The binder covers one continuous patch of a Burkholderia cupin domain-containing protein, made from a short helix, the loop after it and the edges of neighbouring strands. The patch is mixed in character: greasy side chains lie in its middle, and lysines and glutamates surround them. The binder is a minibinder of 69 residues that meets this surface with one helix and one strand, helped by a few loop residues. Both the structures and the outcomes below are computed, the outcomes from how well each predicted interface scored, and nothing here was measured.

Target sequence: MTENSIPTTKPSDIFDLKTGIFNLLPKSGVVKVVNELPHEKNPIHFHENEETLLILEGSLKLYWQDQESELFVEAHPGEKIFLPKGIPHYSEAGDSGCFYLITDRFVE

Starting binder sequence: FKIDEEDLDFLELAEELFKKFKRVTLFFDADDDGNLKIKEIRIEGDDDPYVFFYKYDDEWYIDYKKIKR

Predicted structure:
């Protein structure tokens, strides 16, 4: 569980759907399987819960505002994005799209 | 915990099919033996209305049907 107030990434070395779901789902809950086309965008929004994203294929850039600066993280296959609750953000899939998993459980 | 073996086999086979949808939501819950099983599969952003998932006799299936409208 990350304690900072901004999105971060972490390597996990997980590259397939089956292993990814097993890794993200420690008890019971929900896993979302998302496939985005090249350069597909998710408009600005925020979540009431912390989320973990695991990139399986392609890449994803996730953007947010820090004061008056726009910051981003980019994650590649085998990397997780830890997204704190309440951070308005948007995202864009890379040149090859992005296939990734989302859960709102804290998975290290 | 462990995920039910039949559900794990289904996920492995379904991976490429899941890429045909914007978002597939998997809901997991424990069975009577404490194994996690897929309770529900929801499809979002499906521009192909002919595909859905259902569970019958403890196995997950994919069905295709046509919509007239």
């Amino acid at each position: 569980m990350t304690e900072n107030s901004i999105p971060t990434t972490k390597p996990s070395d997980i590259f397939d759907l089956k292993t990814g779901i097993f890794n993200l789902l420690p008890k019971s809950g929900v896993v979302k399987v998302v496939n985005e086309l090249p350069h597909e965008k998710n408009p600005i929004h925020f979540h009431e819960n912390e989320e973990t994203l695991l990139i399986l294929e392609g890449s994803l850039k996730l953007y947010w505002q820090d004061q008056e600066s726009e910051l981003f993280v980019e994650a590649h296959p085998g990397e997780k994005i830890f997204l704190p609750k309440g951070i308005p953000h948007y995202s864009e899939a890379g040149d090859s799209g992005c296939f990734y998993l989302i859960t709102d459980r804290f998975v290290e | 915990f462990k995920i039910d073996e039949e559900d794990l086999d289904f996920l492995e086979l379904a991976e490429e099919l899941f890429k045909k949808f914007k978002r597939v939501t998997l809901f997991f819950d424990a069975d009577d033996d404490g194994n996690l099983k897929i309770k529900e599969i929801r499809i979002e952003g499906d521009d192909d209305p002919y595909v859905f998932f259902y569970k019958y006799d403890d196995e997950w299936y994919i069905d295709y049907k046509k919509i007239k409208r």

On the target, L17, K18, I21 and F22 belong to the helix, L25 to S28 to the loop, and G29 to N35 to the first strand, with E36, E40, E57 and F99 nearby. In the starting model, the binder's strand ran along the target's first strand: its V24, L26 and F28 formed backbone hydrogen bonds with target V33, V31 and G29. The binder's helix placed L11 against target I21, F18 against target L17 and V33, and E12 in a salt bridge with target K18. Binder K19 paired with target E57, and binder K22 with target E36 and E40. Two places looked less comfortable, since binder E15 lay near target E57 and binder R23 near target K32, each pair sharing the same charge.

**Variant 1: L8->M/F18->V/L36->P**

Three binder residues changed together. L8 had touched target K18, F18 had covered target L17 and V33, and L36, on the second strand, had rested on target L25, K27 and S28. The variant ranked lower than the starting design, which remained the working design. M8 reached target F22 as well as K18, and P36 kept L25 and K27. V18 lost L17 while meeting V33, V34, N35 and F99, and the backbone hydrogen bond from binder K19 to target N35 disappeared. Valine is smaller than phenylalanine, which may be why L17 was left uncovered, though the three mutations were not separated.

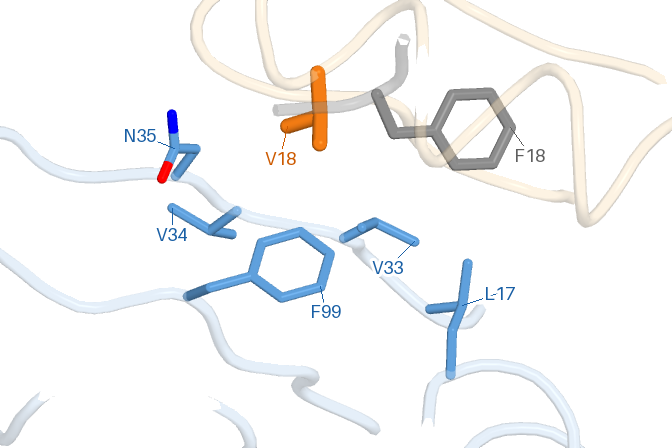
Close-up of F18->V on the binder, with the old side chain in gray, the new one in orange and target residues L17, V33, V34, N35 and F99 in blue. The close-ups each come from a single predicted structure, whose polar contacts are dashed; some don't hold up in repeat predictions, and the text doesn't count them.

**Variant 2: L8->I/E12->D/E59->K**

This variant also started from the original sequence. L8 touched target K18, E12 held the same lysine through a salt bridge, and E59, on the binder's fourth strand, had no lasting contact with the target. The variant was a better predicted binder, and all three mutations were carried into the working design. D12 kept its salt bridge with K18, as expected of a shorter side chain with the same charge. I8 only grazed K18, and K59 still touched nothing. The contacts therefore do not explain the gain, and no single mutation can be credited with it.

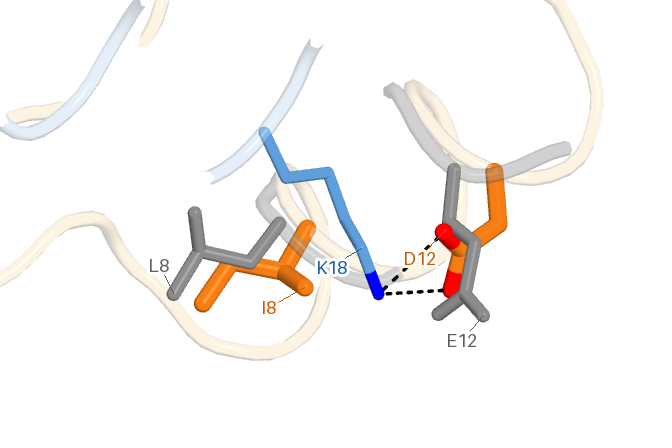
Close-up of E12->D and L8->I on the binder, beside target residue K18.

**Variant 3: L26->F/A30->E/D63->K**

In the working design, L26 sat in the middle of the binder's strand, against target V33, with a backbone hydrogen bond to target V31. A30 and D63 had no lasting target contact. The variant was predicted to bind much worse, and the working design was kept. The model gave no trustworthy placement for the altered binder, so its new contacts cannot be read. The loss belongs to the three mutations jointly, and its cause stays open.

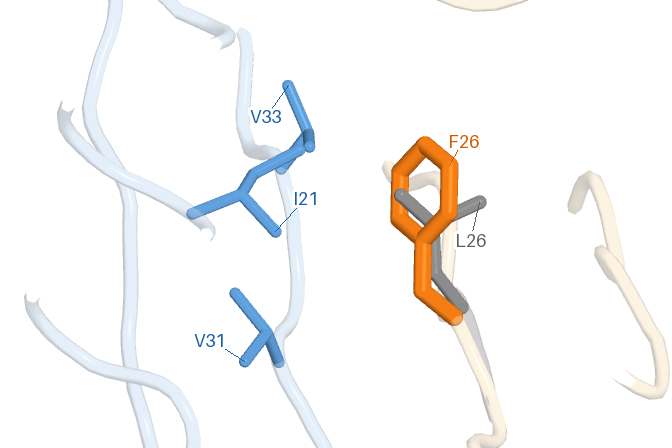
Close-up of L26->F on the binder, with target residues I21, V31 and V33.

**Variant 4: I8->M/L26->F/L36->P**

Here I8 had only brushed target K18, L26 lay against target V33 and was bonded through its backbone to V31, and L36 touched target L25. The variant ranked far lower and was not carried forward. M8 made fuller contact with K18, P36 held on to L25, and F26 kept V33 and the backbone bond while adding I21. Elsewhere, binder F18 lost V33 and binder K19 lost its packing against N35. Phenylalanine is bulkier than leucine, so F26 may have disturbed its neighbours, but its own contacts give no sign of trouble.

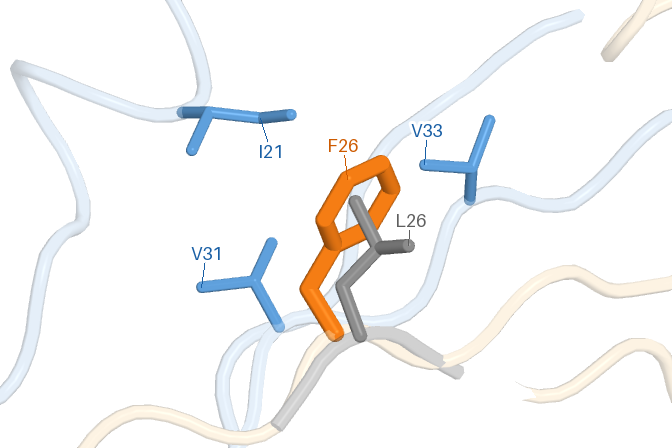
Close-up of L26->F on the binder, with target residues I21, V31 and V33.

**Variant 5: K2->F/E15->L/F28->V**

K2 had made only slight contact with target F22. E15 lay along target L17 and close to the like-charged E57, while F28 filled the space beside target I21 and L25. This variant was predicted to weaken binding severely, and the working design stood. F2 found no lasting partner. L15 covered L17 and K18 and removed the like charge near E57, yet no benefit showed overall. V28 kept L25 and reached P26 but lost I21, plausibly because it is smaller. The salt bridge from binder K22 to target E36 was also gone.

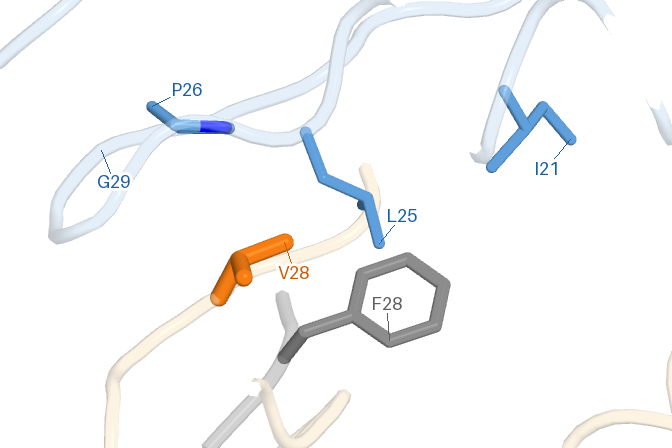
Close-up of F28->V on the binder, with target residues I21, L25, P26 and G29.

**Variant 6: R23->M/V24->F/L36->K**

R23 had packed along target K32 despite the shared positive charge. V24 was bonded through its backbone to target V33, and L36 touched target L25. The variant was a far poorer predicted binder and was dropped. Its contacts looked sound: M23 covered K32 and V34, F24 kept the backbone bond, and K36 stayed on L25 while its side chain formed a hydrogen bond to the backbone of P26. Nothing in this list accounts for so large a loss. Removing the like charge beside K32 did not rescue the combination.

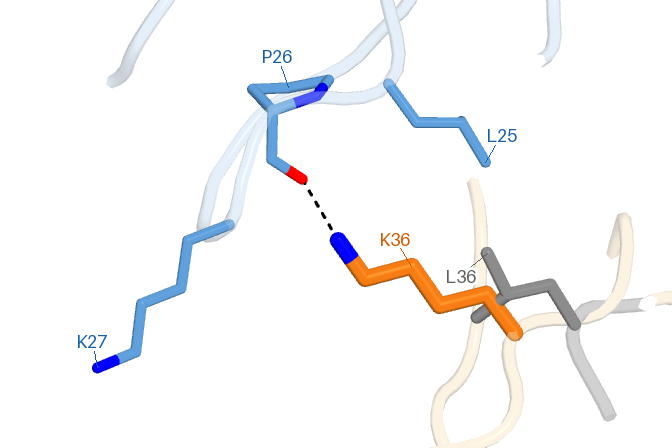
Close-up of L36->K on the binder, with target residues L25, P26 and K27.

**Variant 7: I3->V/F21->T/R23->W**

I3, in the binder's first loop, had rested on target I21 and F22. F21 had grazed target N35, and R23 lay along target K32. Predicted binding fell sharply, so the working design was unchanged. V3 kept F22 but lost I21, T21 still only grazed N35, and W23 spread over K32 and V34. Binder K19 no longer packed against N35. The smaller valine may have reached less of the greasy surface, although that is a modest change beside a large drop.

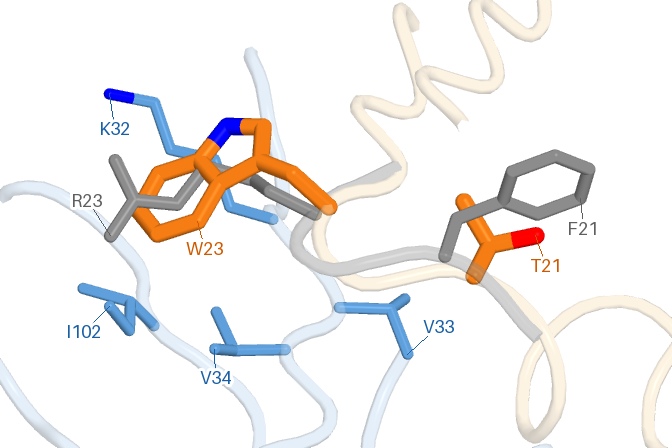
Close-up of R23->W and F21->T on the binder, with target residues K32, V33, V34 and I102.

**Variant 8: I3->K/E15->F/F21->L**

The mutations again included I3, on target I21 and F22, and F21, at the margin of target N35. The third was at E15, which lay on target L17 near E57. The outcome was a much lower rank, and none of the three was kept. K3 touched nothing lasting, F15 stayed on L17, and L21 was as marginal as F21 had been. Binder K22 lost its salt bridge with target E36. A charged lysine is poorly suited to replace isoleucine against I21 and F22, which probably contributed to the loss.

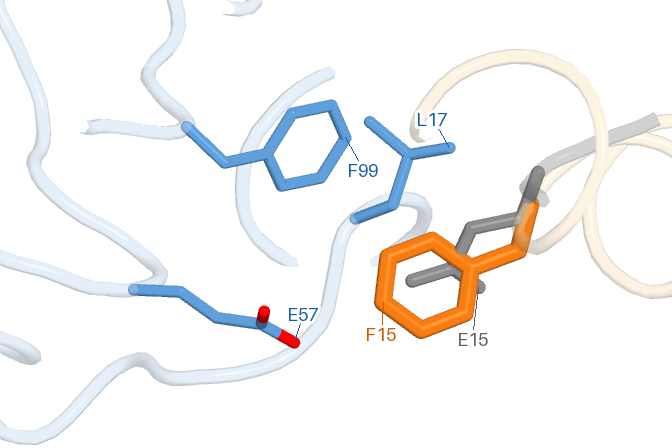
Close-up of E15->F on the binder, with target residues L17, E57 and F99.

**Variant 9: I8->A/K19->R/F21->S**

I8 and F21 were both light contacts, with target K18 and N35 respectively. K19 did more: it formed a salt bridge with target E57, packed on N35 and F99, and gave a backbone hydrogen bond to N35. The variant was predicted to bind worse, a plain loss rather than a steep one, and the working design was retained. R19 kept the salt bridge, the backbone bond and F99, consistent with its unchanged charge, but no longer packed on N35. A8 touched F22 instead of K18. Binder K22 exchanged its salt bridge with E36 for a hydrogen bond to the backbone of N35, a possible cost.

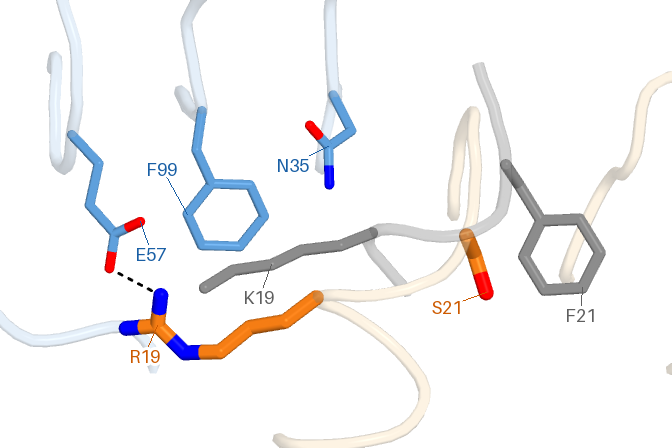
Close-up of K19->R and F21->S on the binder, with target residues N35, E57 and F99.

**Variant 10: F18->R/V24->Y/F27->M**

F18 had covered target L17 and V33, V24 was paired through its backbone with target V33, and F27 lay on target V30. The variant ranked far below the working design, which was kept. No dependable arrangement of the complex was predicted, so new contacts cannot be described. Placing a charged arginine where phenylalanine had met two greasy residues is a likely part of the problem, but the other two mutations cannot be excluded.

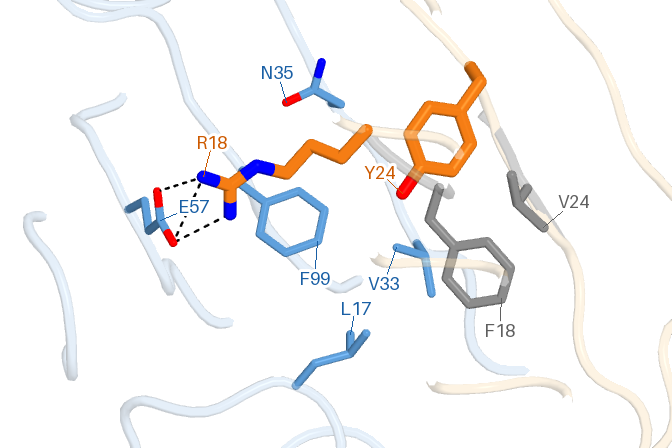
Close-up of F18->R and V24->Y on the binder, with target residues L17, V33, N35, E57 and F99.

**Variant 11: L11->Q/D12->N/T25->I**

L11 had packed against target I21, D12 held target K18 by a salt bridge, and T25 lay on target K32. This variant was a much poorer predicted binder and was set aside. Q11 and N12 had no lasting target contact, while I25 covered both V30 and K32. Binder E5 and F10 moved into contact with K18, and F10 also met I21, but binder E15 lost L17 and K22 lost its salt bridge with E36. Asparagine carries no charge to pair with K18, a probable contributor to the loss.

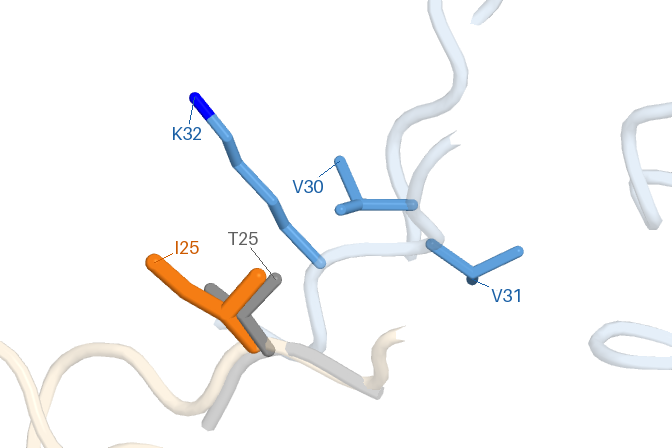
Close-up of T25->I on the binder, with target residues V30, V31 and K32.

**Variant 12: I3->W/I8->Q/F18->M**

I3 had met target I21 and F22, I8 had skimmed target K18, and F18 had covered target L17 and V33. The three mutations together were predicted to weaken binding greatly, and the working design was left as it was. W3, Q8 and M18 all ended without lasting target contact. Binder K22 also lost its salt bridge with E36, and K19 its packing on N35. The loss of the greasy contacts at positions 3 and 18 probably explains much of the fall, though not which mutation began it.

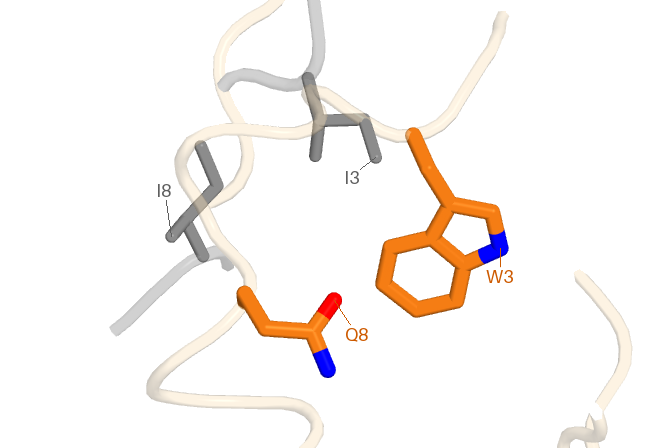
Close-up of I3->W and I8->Q, with the old binder laid onto the new pose and no target residue near enough to be drawn.

**Variant 13: F1->N/I8->M/L36->P**

F1, at the start of the binder, had only brushed target F22. I8 was a similarly light contact with target K18, and L36 rested on target L25. This variant was predicted to strengthen binding, and all three mutations joined the working design. M8 packed more fully on K18, P36 kept L25, and N1 lightly met F22, L25, P26 and K27. Binder T25 gained V30, and F28 gained P26 and V31. These added contacts may underlie the gain. Variant 4 had shared I8->M and L36->P but carried L26->F in place of F1->N, which makes L26->F the main suspect in that earlier loss.

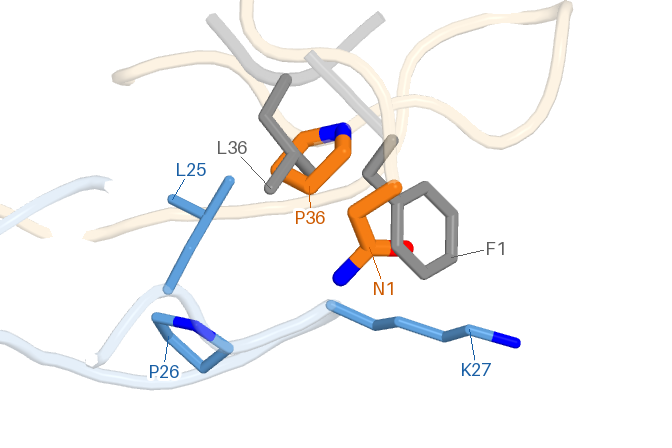
Close-up of L36->P and F1->N on the binder, with target residues L25, P26 and K27.

**Variant 14: K19->R/R23->M/L26->F**

In the new working design, K19 paired with target E57, touched F99 and kept its backbone hydrogen bond to N35. R23 lay along target K32, and L26 packed on target I21 and V33. The variant ranked far lower and was rejected. R19 reproduced every contact of K19. M23 exchanged K32 for V34, and F26 kept the old contacts and added V31. Binder E15 lost F99. The extra bulk of phenylalanine is again a possible cause, but the contacts alone do not show it.

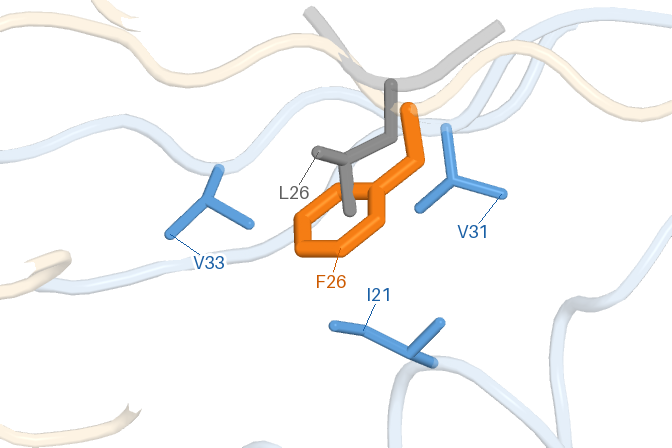
Close-up of L26->F on the binder, with target residues I21, V31 and V33.

**Variant 15: E15->D/K19->M/R23->F**

E15 had packed on target L17 and F99 beside the like-charged E57. K19 formed the salt bridge with E57, and R23 lay on target K32. Predicted binding was much worse, and the working design remained. D15 kept L17 but lost F99. M19 retained F99 and the backbone bond to N35 but not the salt bridge, while F23 moved from K32 to V34. Methionine has no charge to offer E57, so that lost pairing is a reasonable partial explanation.

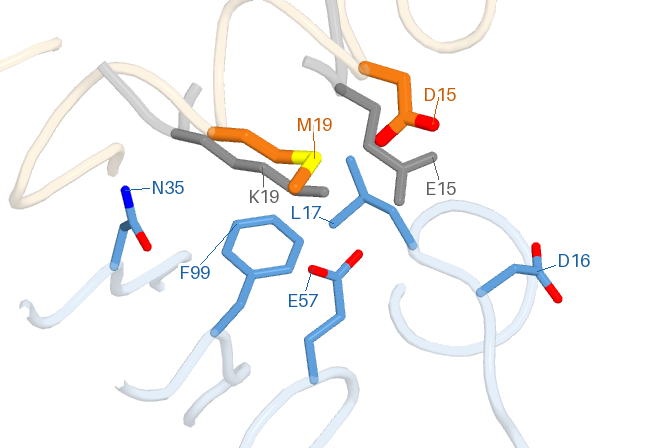
Close-up of K19->M and E15->D on the binder, with target residues D16, L17, N35, E57 and F99.

**Variant 16: E15->I/F18->V/L26->F**

E15 lay on target L17 and F99, F18 on L17 and V33, and L26 on I21 and V33. The combination was a far poorer predicted binder, and nothing was carried forward. I15 covered L17 and K18, and F26 kept the contacts of L26. V18 touched V33 and F99 but not L17, and the backbone bond from binder K19 to target N35 was lost. Both changes had also accompanied F18->V in variant 1, which suggests that the smaller valine fills this position poorly.

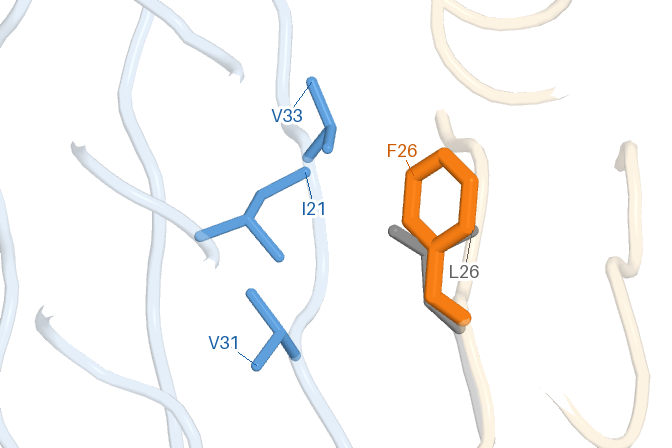
Close-up of L26->F on the binder, with target residues I21, V31 and V33.

**Variant 17: D12->W/F28->N/D29->W**

D12 held target K18 by a salt bridge. F28 packed among target I21, L25, P26 and V31, with a backbone bond to G29, and D29 made a hydrogen bond to target S28. The variant was predicted to bind far worse, leaving the working design in place. The modelled complex was too uncertain to yield contacts. Tryptophan cannot replace the charge of D12, and polar asparagine is a poor match for the greasy surroundings of F28, so either could have contributed.

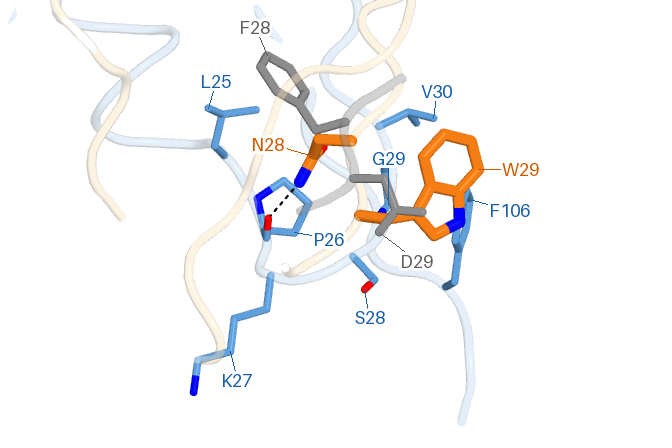
Close-up of F28->N and D29->W on the binder, with target residues L25, P26, K27, S28, G29, V30 and F106.

**Variant 18: E15->L/F18->M/L26->N**

E15 touched target L17 and F99, F18 covered L17 and V33, and L26 lay on I21 and V33 with its backbone bonded to V31. The variant ranked far lower, and the working design was again unchanged. No reliable pose emerged, so its contacts are unknown. Polar asparagine would be expected to suit I21 and V33 less well than leucine, but the shares of the three mutations cannot be told apart.

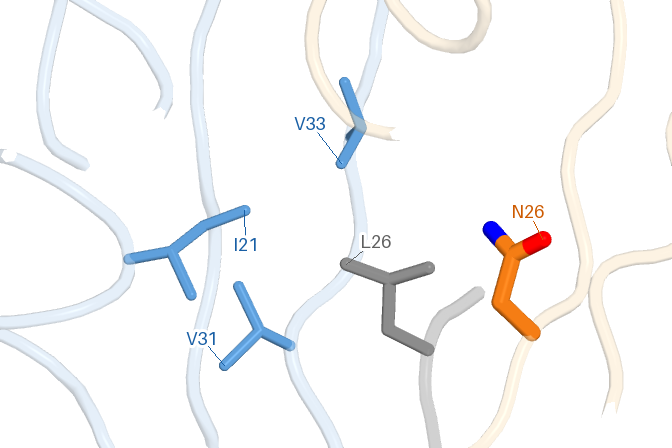
Close-up of L26->N, with the variant laid onto the earlier design's pose and target residues I21, V31 and V33 drawn.

**The final design and what the target favored**

The best design was the one reached at variant 13. It differed from the start by F1->N, L8->M, E12->D, L36->P and E59->K, and it was a far better predicted binder than the starting sequence.

Final binder sequence: NKIDEEDMDFLDLAEELFKKFKRVTLFFDADDDGNPKIKEIRIEGDDDPYVFFYKYDDKWYIDYKKIKR

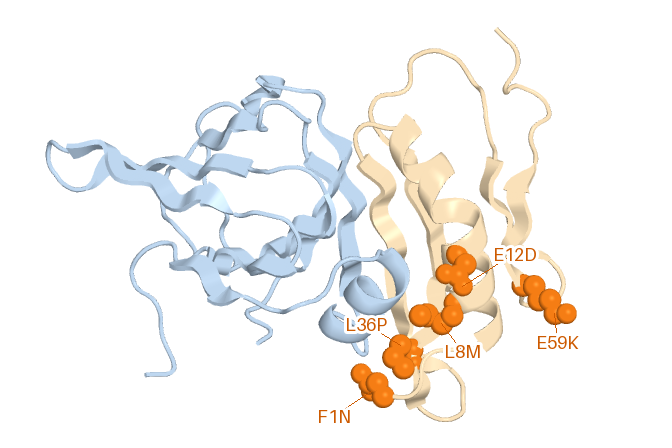
The whole final complex, with the target in pale blue, the binder in pale orange and the side chains that differ from the start as orange spheres.

The predictions favored a greasy core on the binder facing target L17, I21, F22, L25 and V33. Leucine at position 26 had the strongest support: phenylalanine was present in four steep losses and asparagine in another, and the comparison of variants 4 and 13 pointed to phenylalanine itself. Phenylalanine at position 18 was also favored, since valine, methionine and arginine all appeared only in poorer variants. Isoleucine at 3, leucine at 11 and phenylalanine at 28 followed the same pattern, always with other mutations present.

Around this core, the predictions favored matched charges. An acidic residue at position 12 suited target K18, and aspartate served there in the best design. A positive residue at 19 suited target E57; arginine kept that salt bridge but never appeared in a better variant, so lysine remained the safer choice. Lysine at 22, facing target E36 and E40, was never mutated, and its importance is inferred from contacts alone.

Like charges were a poor guide to improvement. Every replacement of E15, near E57, or of R23, near K32, came in a much poorer variant, although none was tested alone. The edges were more forgiving: methionine at 8, asparagine at 1 and proline at 36 were accepted together. The predictions therefore advise keeping the core and its charged partners, avoiding bulk or polarity at position 26, and looking for gains at the rim.